User: The target is a bacterial DUF4351 domain-containing protein.

Target sequence: MEETMYESELVQYWSAKERQEGIQQGERIRAMEDILEVLELRLQSASLFKPRLEAIDDLQRLEQLLSAAILADSPEDFRKVLDQGSHGV

Starting binder: SFFDRANRILDPIARLAAEGLISKRRIGEIADELLRIGRSRVREAARRGSPEAERLRRELGKFARRVRELMKKLP

In silico complex, binder last:
Amino acid sequence: MEETMYESELVQYWSAKERQEGIQQGERIRAMEDILEVLELRLQSASLFKPRLEAIDDLQRLEQLLSAAILADSPEDFRKVLDQGSHGV
Amino acid sequence: SFFDRANRILDPIARLAAEGLISKRRIGEIADELLRIGRSRVREAARRGSPEAERLRRELGKFARRVRELMKKLP
């Protein structure tokens, strides 16, 4: 009886953890898609950077890169910021 | 569509503005750039005889209004 209650709490814990991981993955995908949209809309260069952006899993880094894409005047401006960051850690 | 994408970009721009990281003037320059691209997309659709040219014209007008509303809320 008590073992069943404990197992139910573990299932709820793991279910909540899976939901949180899914939310974080969705946020990373959304940030990456926004960067690619800005690069294509403003600089016509999304395909140039797409493989490297897909390798980045750090949300804070992706947010920095979104700001860089918005502020860039050229693909080279964005490339410099992309080159300064971590390599997908 | 282009205009769905352009509308999404306004959200992070507004966030940068609220944090004082981008000036109202710079936002206007980016918005003007997006409007020029949007007009080009409408003209291209019209030149090709696309039935979506009229819908794109309407979306351009909505985007321009949304930009004006954003700019009015900025100090």
């Amino acid at each position: 009886m008590e073992e069943t209650m404990y197992e139910s709490e573990l299932v709820q814990y793991w279910s909540a953890k899976e939901r949180q991981e899914g939310i974080q993955q969705g946020e990373r995908i959304r940030a990456m898609e926004d960067i690619l949209e800005v690069l294509e809309l403003r600089l016509q260069s999304a395909s140039l950077f797409k493989p490297r952006l897909e390798a980045i899993d750090d949300l804070q880094r992706l947010e920095q890169l979104l700001s860089a894409a918005i502020l860039a005047d050229s693909p080279e401006d964005f490339r410099k910021v992309l080159d300064q960051g971590s390599h997908g850690v | 569509s282009f205009f769905d994408r352009a509308n999404r970009i306004l959200d992070p721009i507004a966030r940068l503005a609220a944090e004082g990281l981008i000036s109202k003037r710079r936002i206007g320059e980016i918005a003007d750039e997006l409007l020029r691209i949007g007009r080009s997309r409408v003209r291209e659709a019209a030149r090709r005889g696309s039935p979506e040219a009229e819908r794109l014209r309407r979306e351009l007008g909505k985007f321009a209004r949304r930009v004006r509303e954003l700019m009015k809320k900025l100090p």

All structures here, and all verdicts on whether a mutation strengthens, weakens or maintains binding, come from computation rather than measurement.

What does L16F/L34R do to the binder?

Reply: It replaces a leucine in each of the binder's first two helices. Neither has known partners, because the starting design cannot be placed reliably on the target. The variant is predicted to bind more weakly. Its placement is uncertain too, so no contact explains the loss. The starting sequence remains the working design.

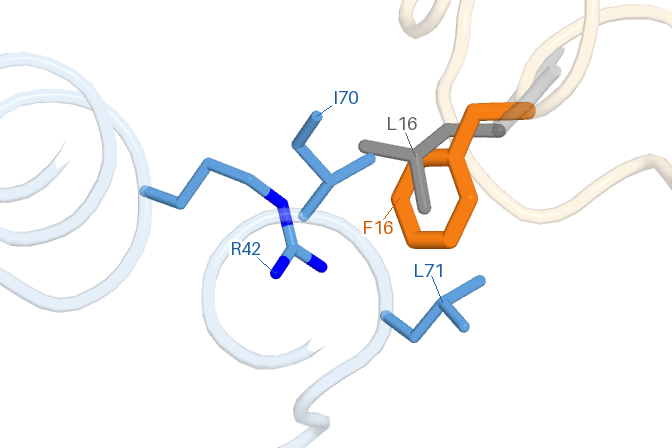
L16F near target R42, I70 and L71, with the old binder overlaid on the new pose, the old side chain in gray, the new one in orange and target residues in blue. Each close-up shows one of several predicted models, with close polar atoms joined by dashes; the discussion ignores those that don't recur across predictions.

User: What about R15K/L16I?

Reply: These are conservative swaps at neighboring positions in helix 1, where neither original residue has an assignable contact. The result is a predicted loss. Although the positive charge and the hydrophobic character are both preserved, there is still no dependable pose from which to read a cause, and the pair is dropped.

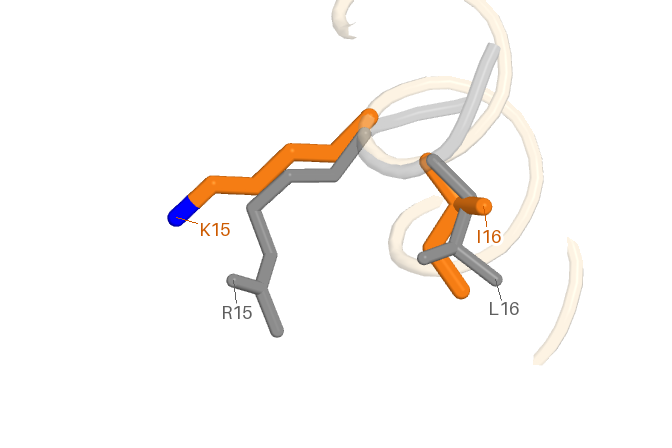
R15K/L16I, with the old binder overlaid on the new pose and no target residue near enough to draw.

User: How does F2M/R26E fare?

Reply: It removes an aromatic ring near the start of helix 1 and reverses a charge in helix 2. What F2 and R26 touch is undefined at this stage. The modelled interaction gets weaker. The binder still has no settled position, and the effects of the two mutations cannot be separated, so neither is kept.

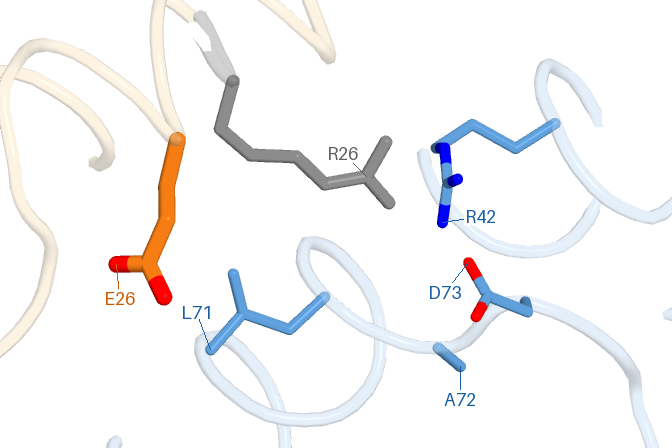
R26E with target R42, L71, A72 and D73.

User: And R5D/E33R?

Reply: This reverses two binder charges, at R5 in helix 1 and E33 in helix 2, again without established partners. The pair is predicted to destabilize the complex. With no trustworthy arrangement before or after, the reason stays open, and the working design is still the starting sequence.

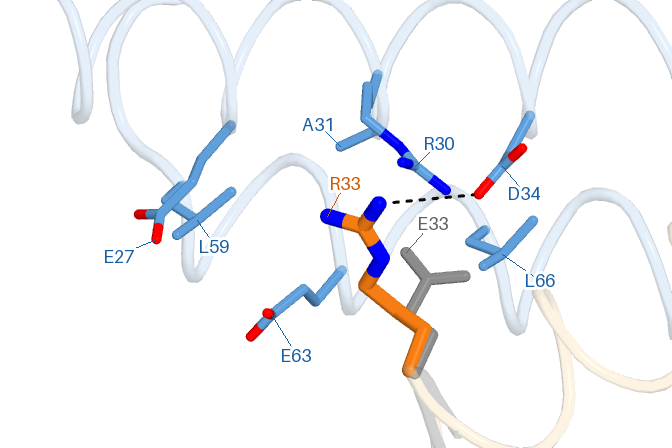
Binder E33R with target E27, R30, A31, D34, L59, E63 and L66, the old binder overlaid on the new pose.

User: What happens with E19R?

Reply: A glutamate in helix 1, with no defined contacts, becomes an arginine. This brings a large predicted gain, and E19R enters the working design. The binder now takes a defined position, yet R19 makes no lasting contact with the target, so direct interactions do not explain the gain. One possibility is that a more positive binder suits this acidic target at longer range.

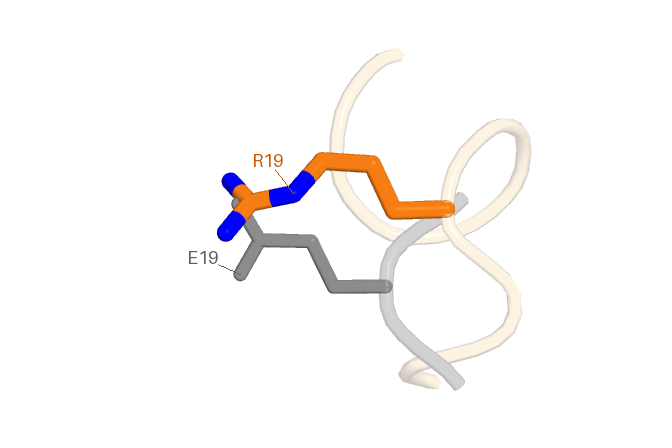
E19R, with the old binder overlaid on the new pose and no target residue within drawing distance.

User: With E19R in place, what does E33A do?

Reply: The binder's E33, in helix 2, rests against target L41. Trimming it to alanine is predicted to make binding much weaker. The variant can no longer be placed with confidence and is discarded. The carbon stretch of glutamate may cover the leucine in a way that a methyl group cannot, though its charge could also matter.

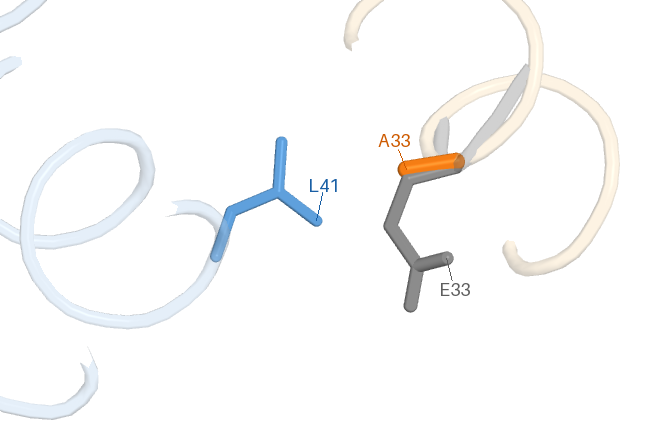
Binder E33A beside target L41, with the variant superimposed on the earlier pose.

User: What if it is combined with another mutation, as E33A/R41K?

Reply: Besides shortening the residue that touches target L41, this changes binder R41, a helix 2 residue with no regular partner on the target. The predicted loss is large, and the pose is again uncertain. Since E33A does the same alone, it is probably the main cause, and the lysine does not rescue it.

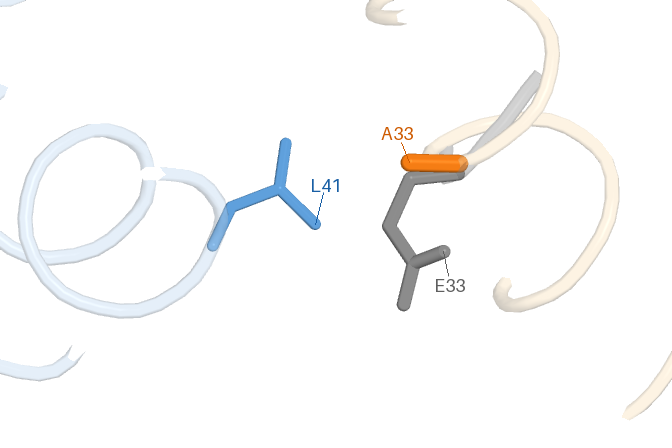
Binder E33A from E33A/R41K beside target L41, superimposed on the earlier pose.

User: And R41K by itself?

Reply: This leaves binder E33 intact and changes only the arginine, which has no consistent target contact. The modelled interaction gets weaker, so the working design still carries only E19R.

K41 finds no stable partner either, but the binder shifts. Its F2 and R5 now lie against target L41, and its R8 forms a salt bridge with target E37. In exchange, R5 leaves target E33, and R8 leaves target R30 and D34. The effect appears indirect, and the contacts do not show why the binder moves.

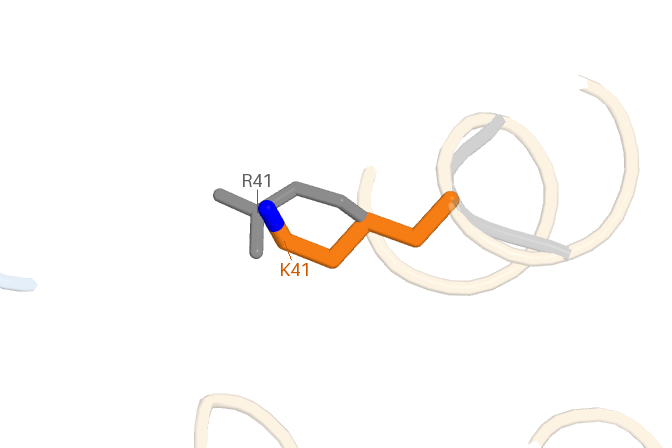
Binder R41K, with the old binder overlaid on the new pose and no target residue close enough to show.

User: How about P12A/R41K?

Reply: The same lysine now comes with a change to P12, which sits in helix 1 and touches target L66 and I70. This variant is predicted to bind much more tightly, and both mutations join E19R in the working design.

A12 keeps only the contact with L66, while K41 still has no persistent partner. Because R41K alone is a predicted loss, the comparison credits P12A, at least alongside K41. Proline lacks the backbone NH needed for a helical hydrogen bond, so alanine plausibly allows a more regular helix, which could outweigh the lost contact with I70.

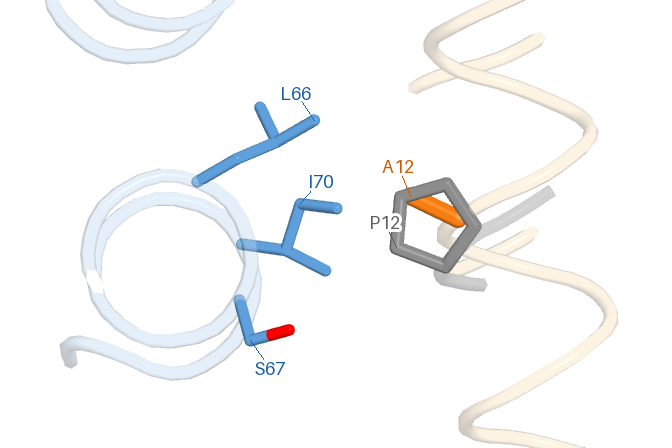
P12A with target L66, S67 and I70.

User: What does R8V/R26L do from there?

Reply: Binder R8, in helix 1, lies against target R30 and D34 and forms a salt bridge with D34. Binder R26, in helix 2, touches target R42, hydrogen-bonds to the backbone of target L71 and pairs with target D73. Each arginine therefore sits near both a like and an opposite charge.

Replacing them is predicted to destabilize the complex greatly, and the variant is dropped. V8 merely touches D34, and L26 touches L71. The lost polar bonds seem to outweigh any relief from repulsion, although neither mutation can be blamed individually.

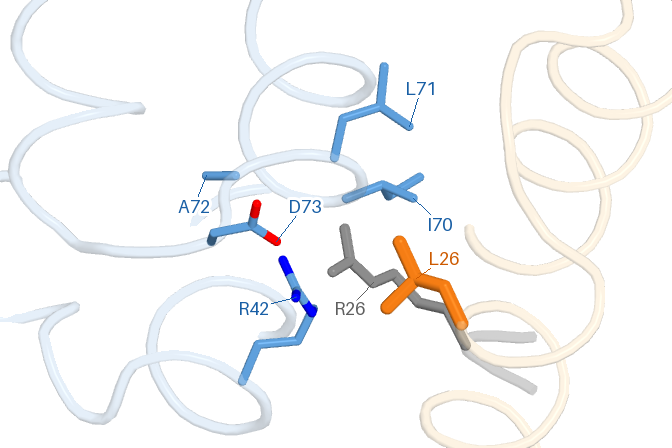
R26L with target R42, I70, L71, A72 and D73.

User: What is the effect of I9A?

Reply: I9, in the binder's helix 1, nestles against target E37 and V38. Alanine there gives a large predicted loss, and the binder no longer has a reliable position. This single mutation suggests that the hydrophobic bulk of isoleucine helps anchor the helix, so I9 stays.

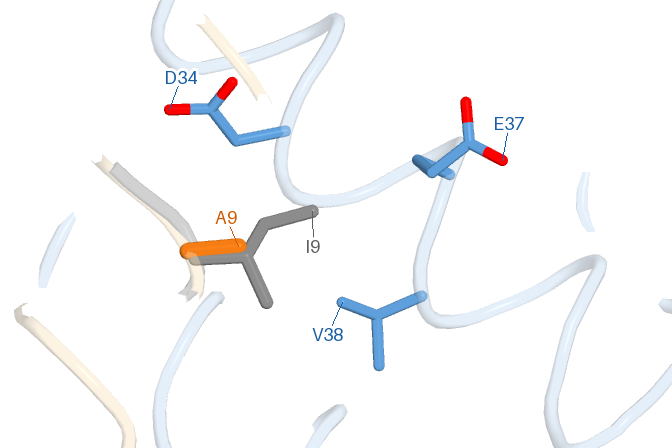
I9A with target D34, E37 and V38, superimposed on the earlier pose.

User: And I13Y/L16M?

Reply: Both are in helix 1, where I13 touches target I70 and L16 covers target S67, I70 and L71. The modelled interaction becomes far weaker, with no clear pose, and both are rejected. Tyrosine may be too bulky for this mostly hydrophobic patch, or flexible methionine may fit less snugly than leucine. The variant does not distinguish between these explanations.

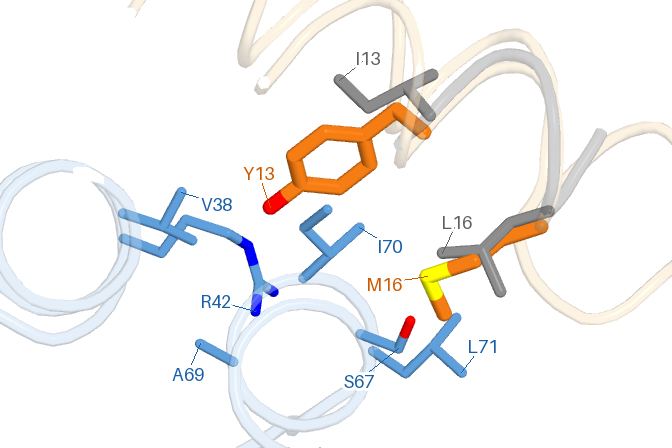
I13Y/L16M with target V38, R42, S67, A69, I70 and L71, superimposed on the earlier pose.

User: What about I9N/I30Q?

Reply: This puts polar amides in place of binder I9, which meets target E37 and V38, and binder I30, which leans on target R42 from helix 2. Binding is predicted to be much weaker, and the placement becomes uncertain, so both isoleucines remain. Burying amides without hydrogen-bond partners is probably costly. The result fits the need for hydrophobic bulk suggested by I9A, but the share due to I30Q is unknown.

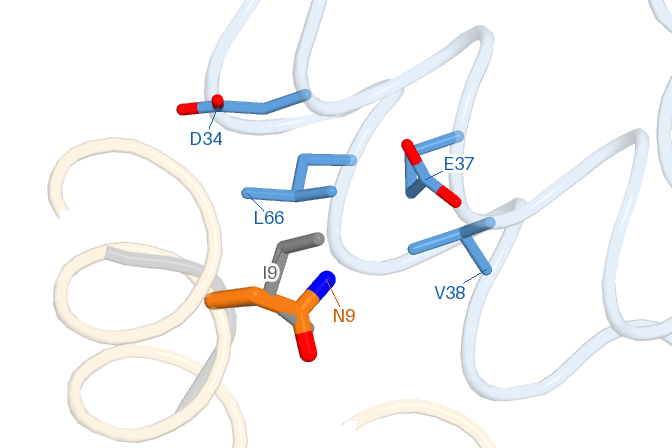
I9N with target D34, E37, V38 and L66, superimposed on the earlier pose.

User: How does R5S turn out?

Reply: Binder R5, in helix 1, lies across target E33, D34 and E37, with salt bridges to both glutamates. With serine, predicted binding is about the same, and the working design keeps R5. S5 gives up the bridges but gains a hydrogen bond to D34. That bond may compensate, or the bridges may add little, as is common when charges are exposed to water.

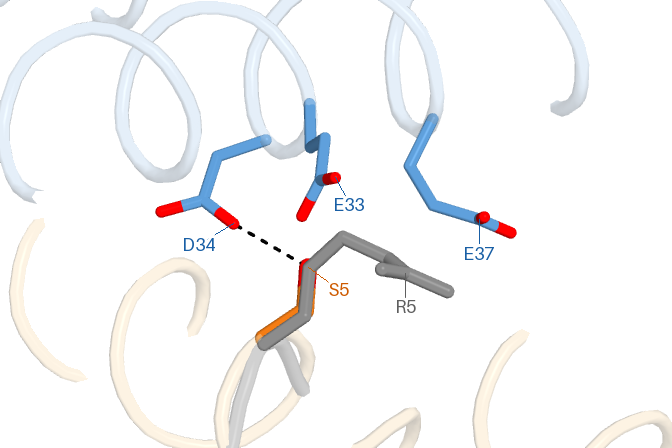
R5S with target E33, D34 and E37.

User: What does R8K/R26Y do?

Reply: It changes the two binder arginines that pair with target D34 and D73, the second of which also bonds to the backbone of target L71. The predicted loss is large. No dependable pose emerges, and the variant is set aside. Keeping a positive charge at position 8 is not enough in this combination. Arginine's reach and hydrogen bonding may matter at either site or both.

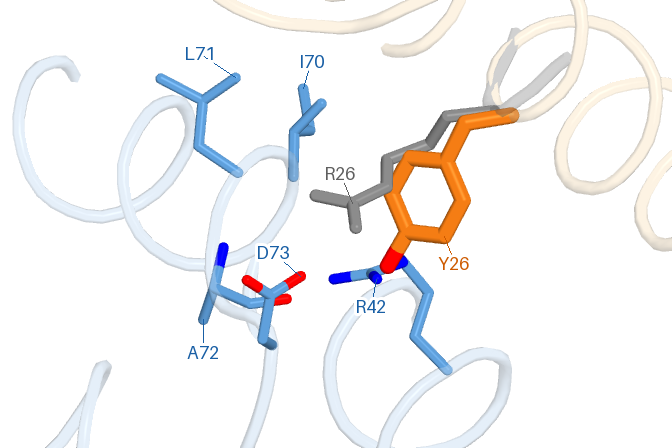
R26Y with target R42, I70, L71, A72 and D73, superimposed on the earlier pose.

User: And R5D on its own?

Reply: Aspartate replaces the binder arginine facing target E33, D34 and E37. This is predicted to destabilize the complex severely, leaving its arrangement unresolved, so R5 is retained. Serine is tolerated here, which makes the lost salt bridges an unlikely sole cause. More probably, the acidic cluster repels the new negative charge.

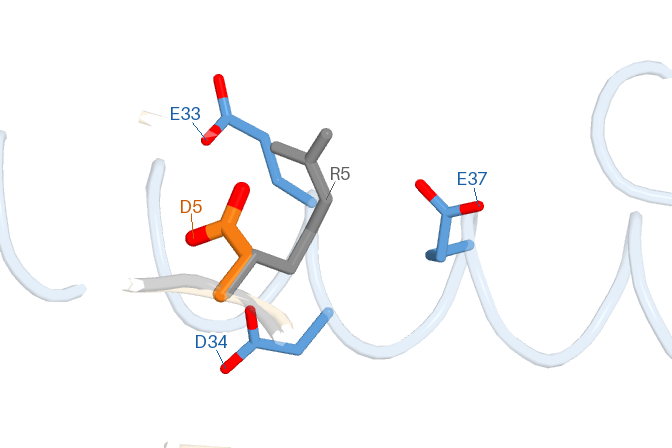
R5D with target E33, D34 and E37, superimposed on the earlier pose.

User: What happens with I37L?

Reply: Binder I37, in helix 2, only grazes target E37 and L41. The modelled interaction is essentially unchanged, and the mutation is not adopted. The leucine brushes just E37, suggesting that this position at the rim accepts either shape.

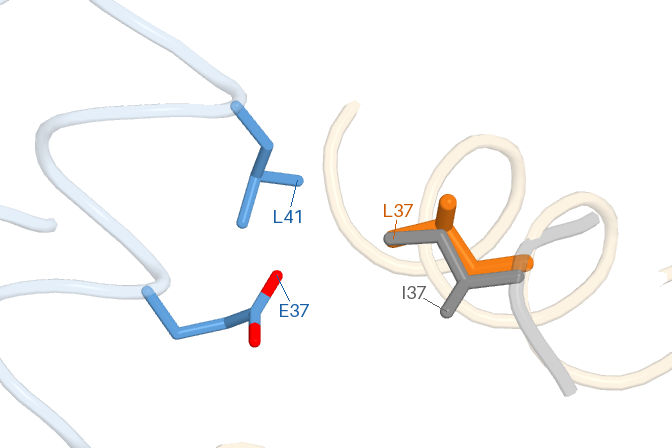
Binder I37L with target E37 and L41.

User: Which design is best overall, and what does this target want from a binder?

Reply: The best is P12A/E19R/R41K, which has a confidently modelled interface and is predicted to bind much more tightly than the start.

Final sequence: SFFDRANRILDAIARLAARGLISKRRIGEIADELLRIGRSKVREAARRGSPEAERLRRELGKFARRVRELMKKLP

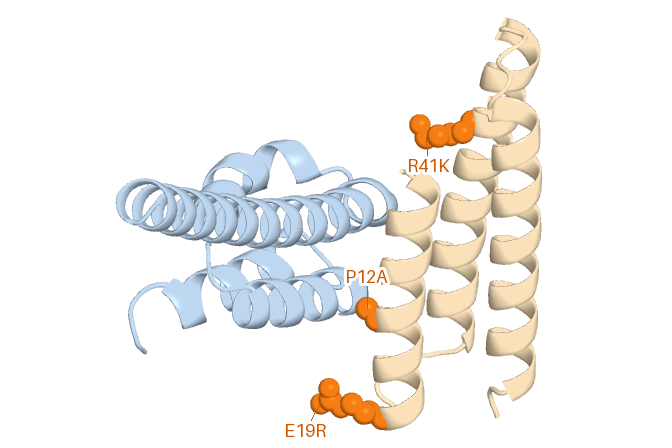
The whole final complex, with the target in pale blue, the binder in pale orange and the P12A/E19R/R41K side chains as orange spheres.

The predictions favor an aliphatic face on helix 1, with binder I9 against target E37 and V38, A12 against L66, and I13 and L16 on the patch around I70. Binder I22, in the loop, adds a contact with target L71. From helix 2, I30 meets target R42, while E33 and L34 cover target L41. The evidence is clearest for hydrophobic bulk at position 9, alanine over proline at 12, and glutamate over alanine at 33. The other positions rest on contacts or paired mutations.

Around that face, the predictions favor binder arginines at 8 and 26, reaching target D34 and D73, though their contributions are not separated. Binder position 5 accepts arginine or serine, and 37 accepts isoleucine or leucine. Arginine is preferred to glutamate at 19 despite having no lasting contact, while K41 is carried along with no evidence of a benefit of its own.

The changes to avoid, according to the predictions, are a negative charge at binder position 5, shrinking 9 or 33 to alanine, and replacing R8 and R26 together. Polar or oversized side chains on the hydrophobic face are probably unfavorable too.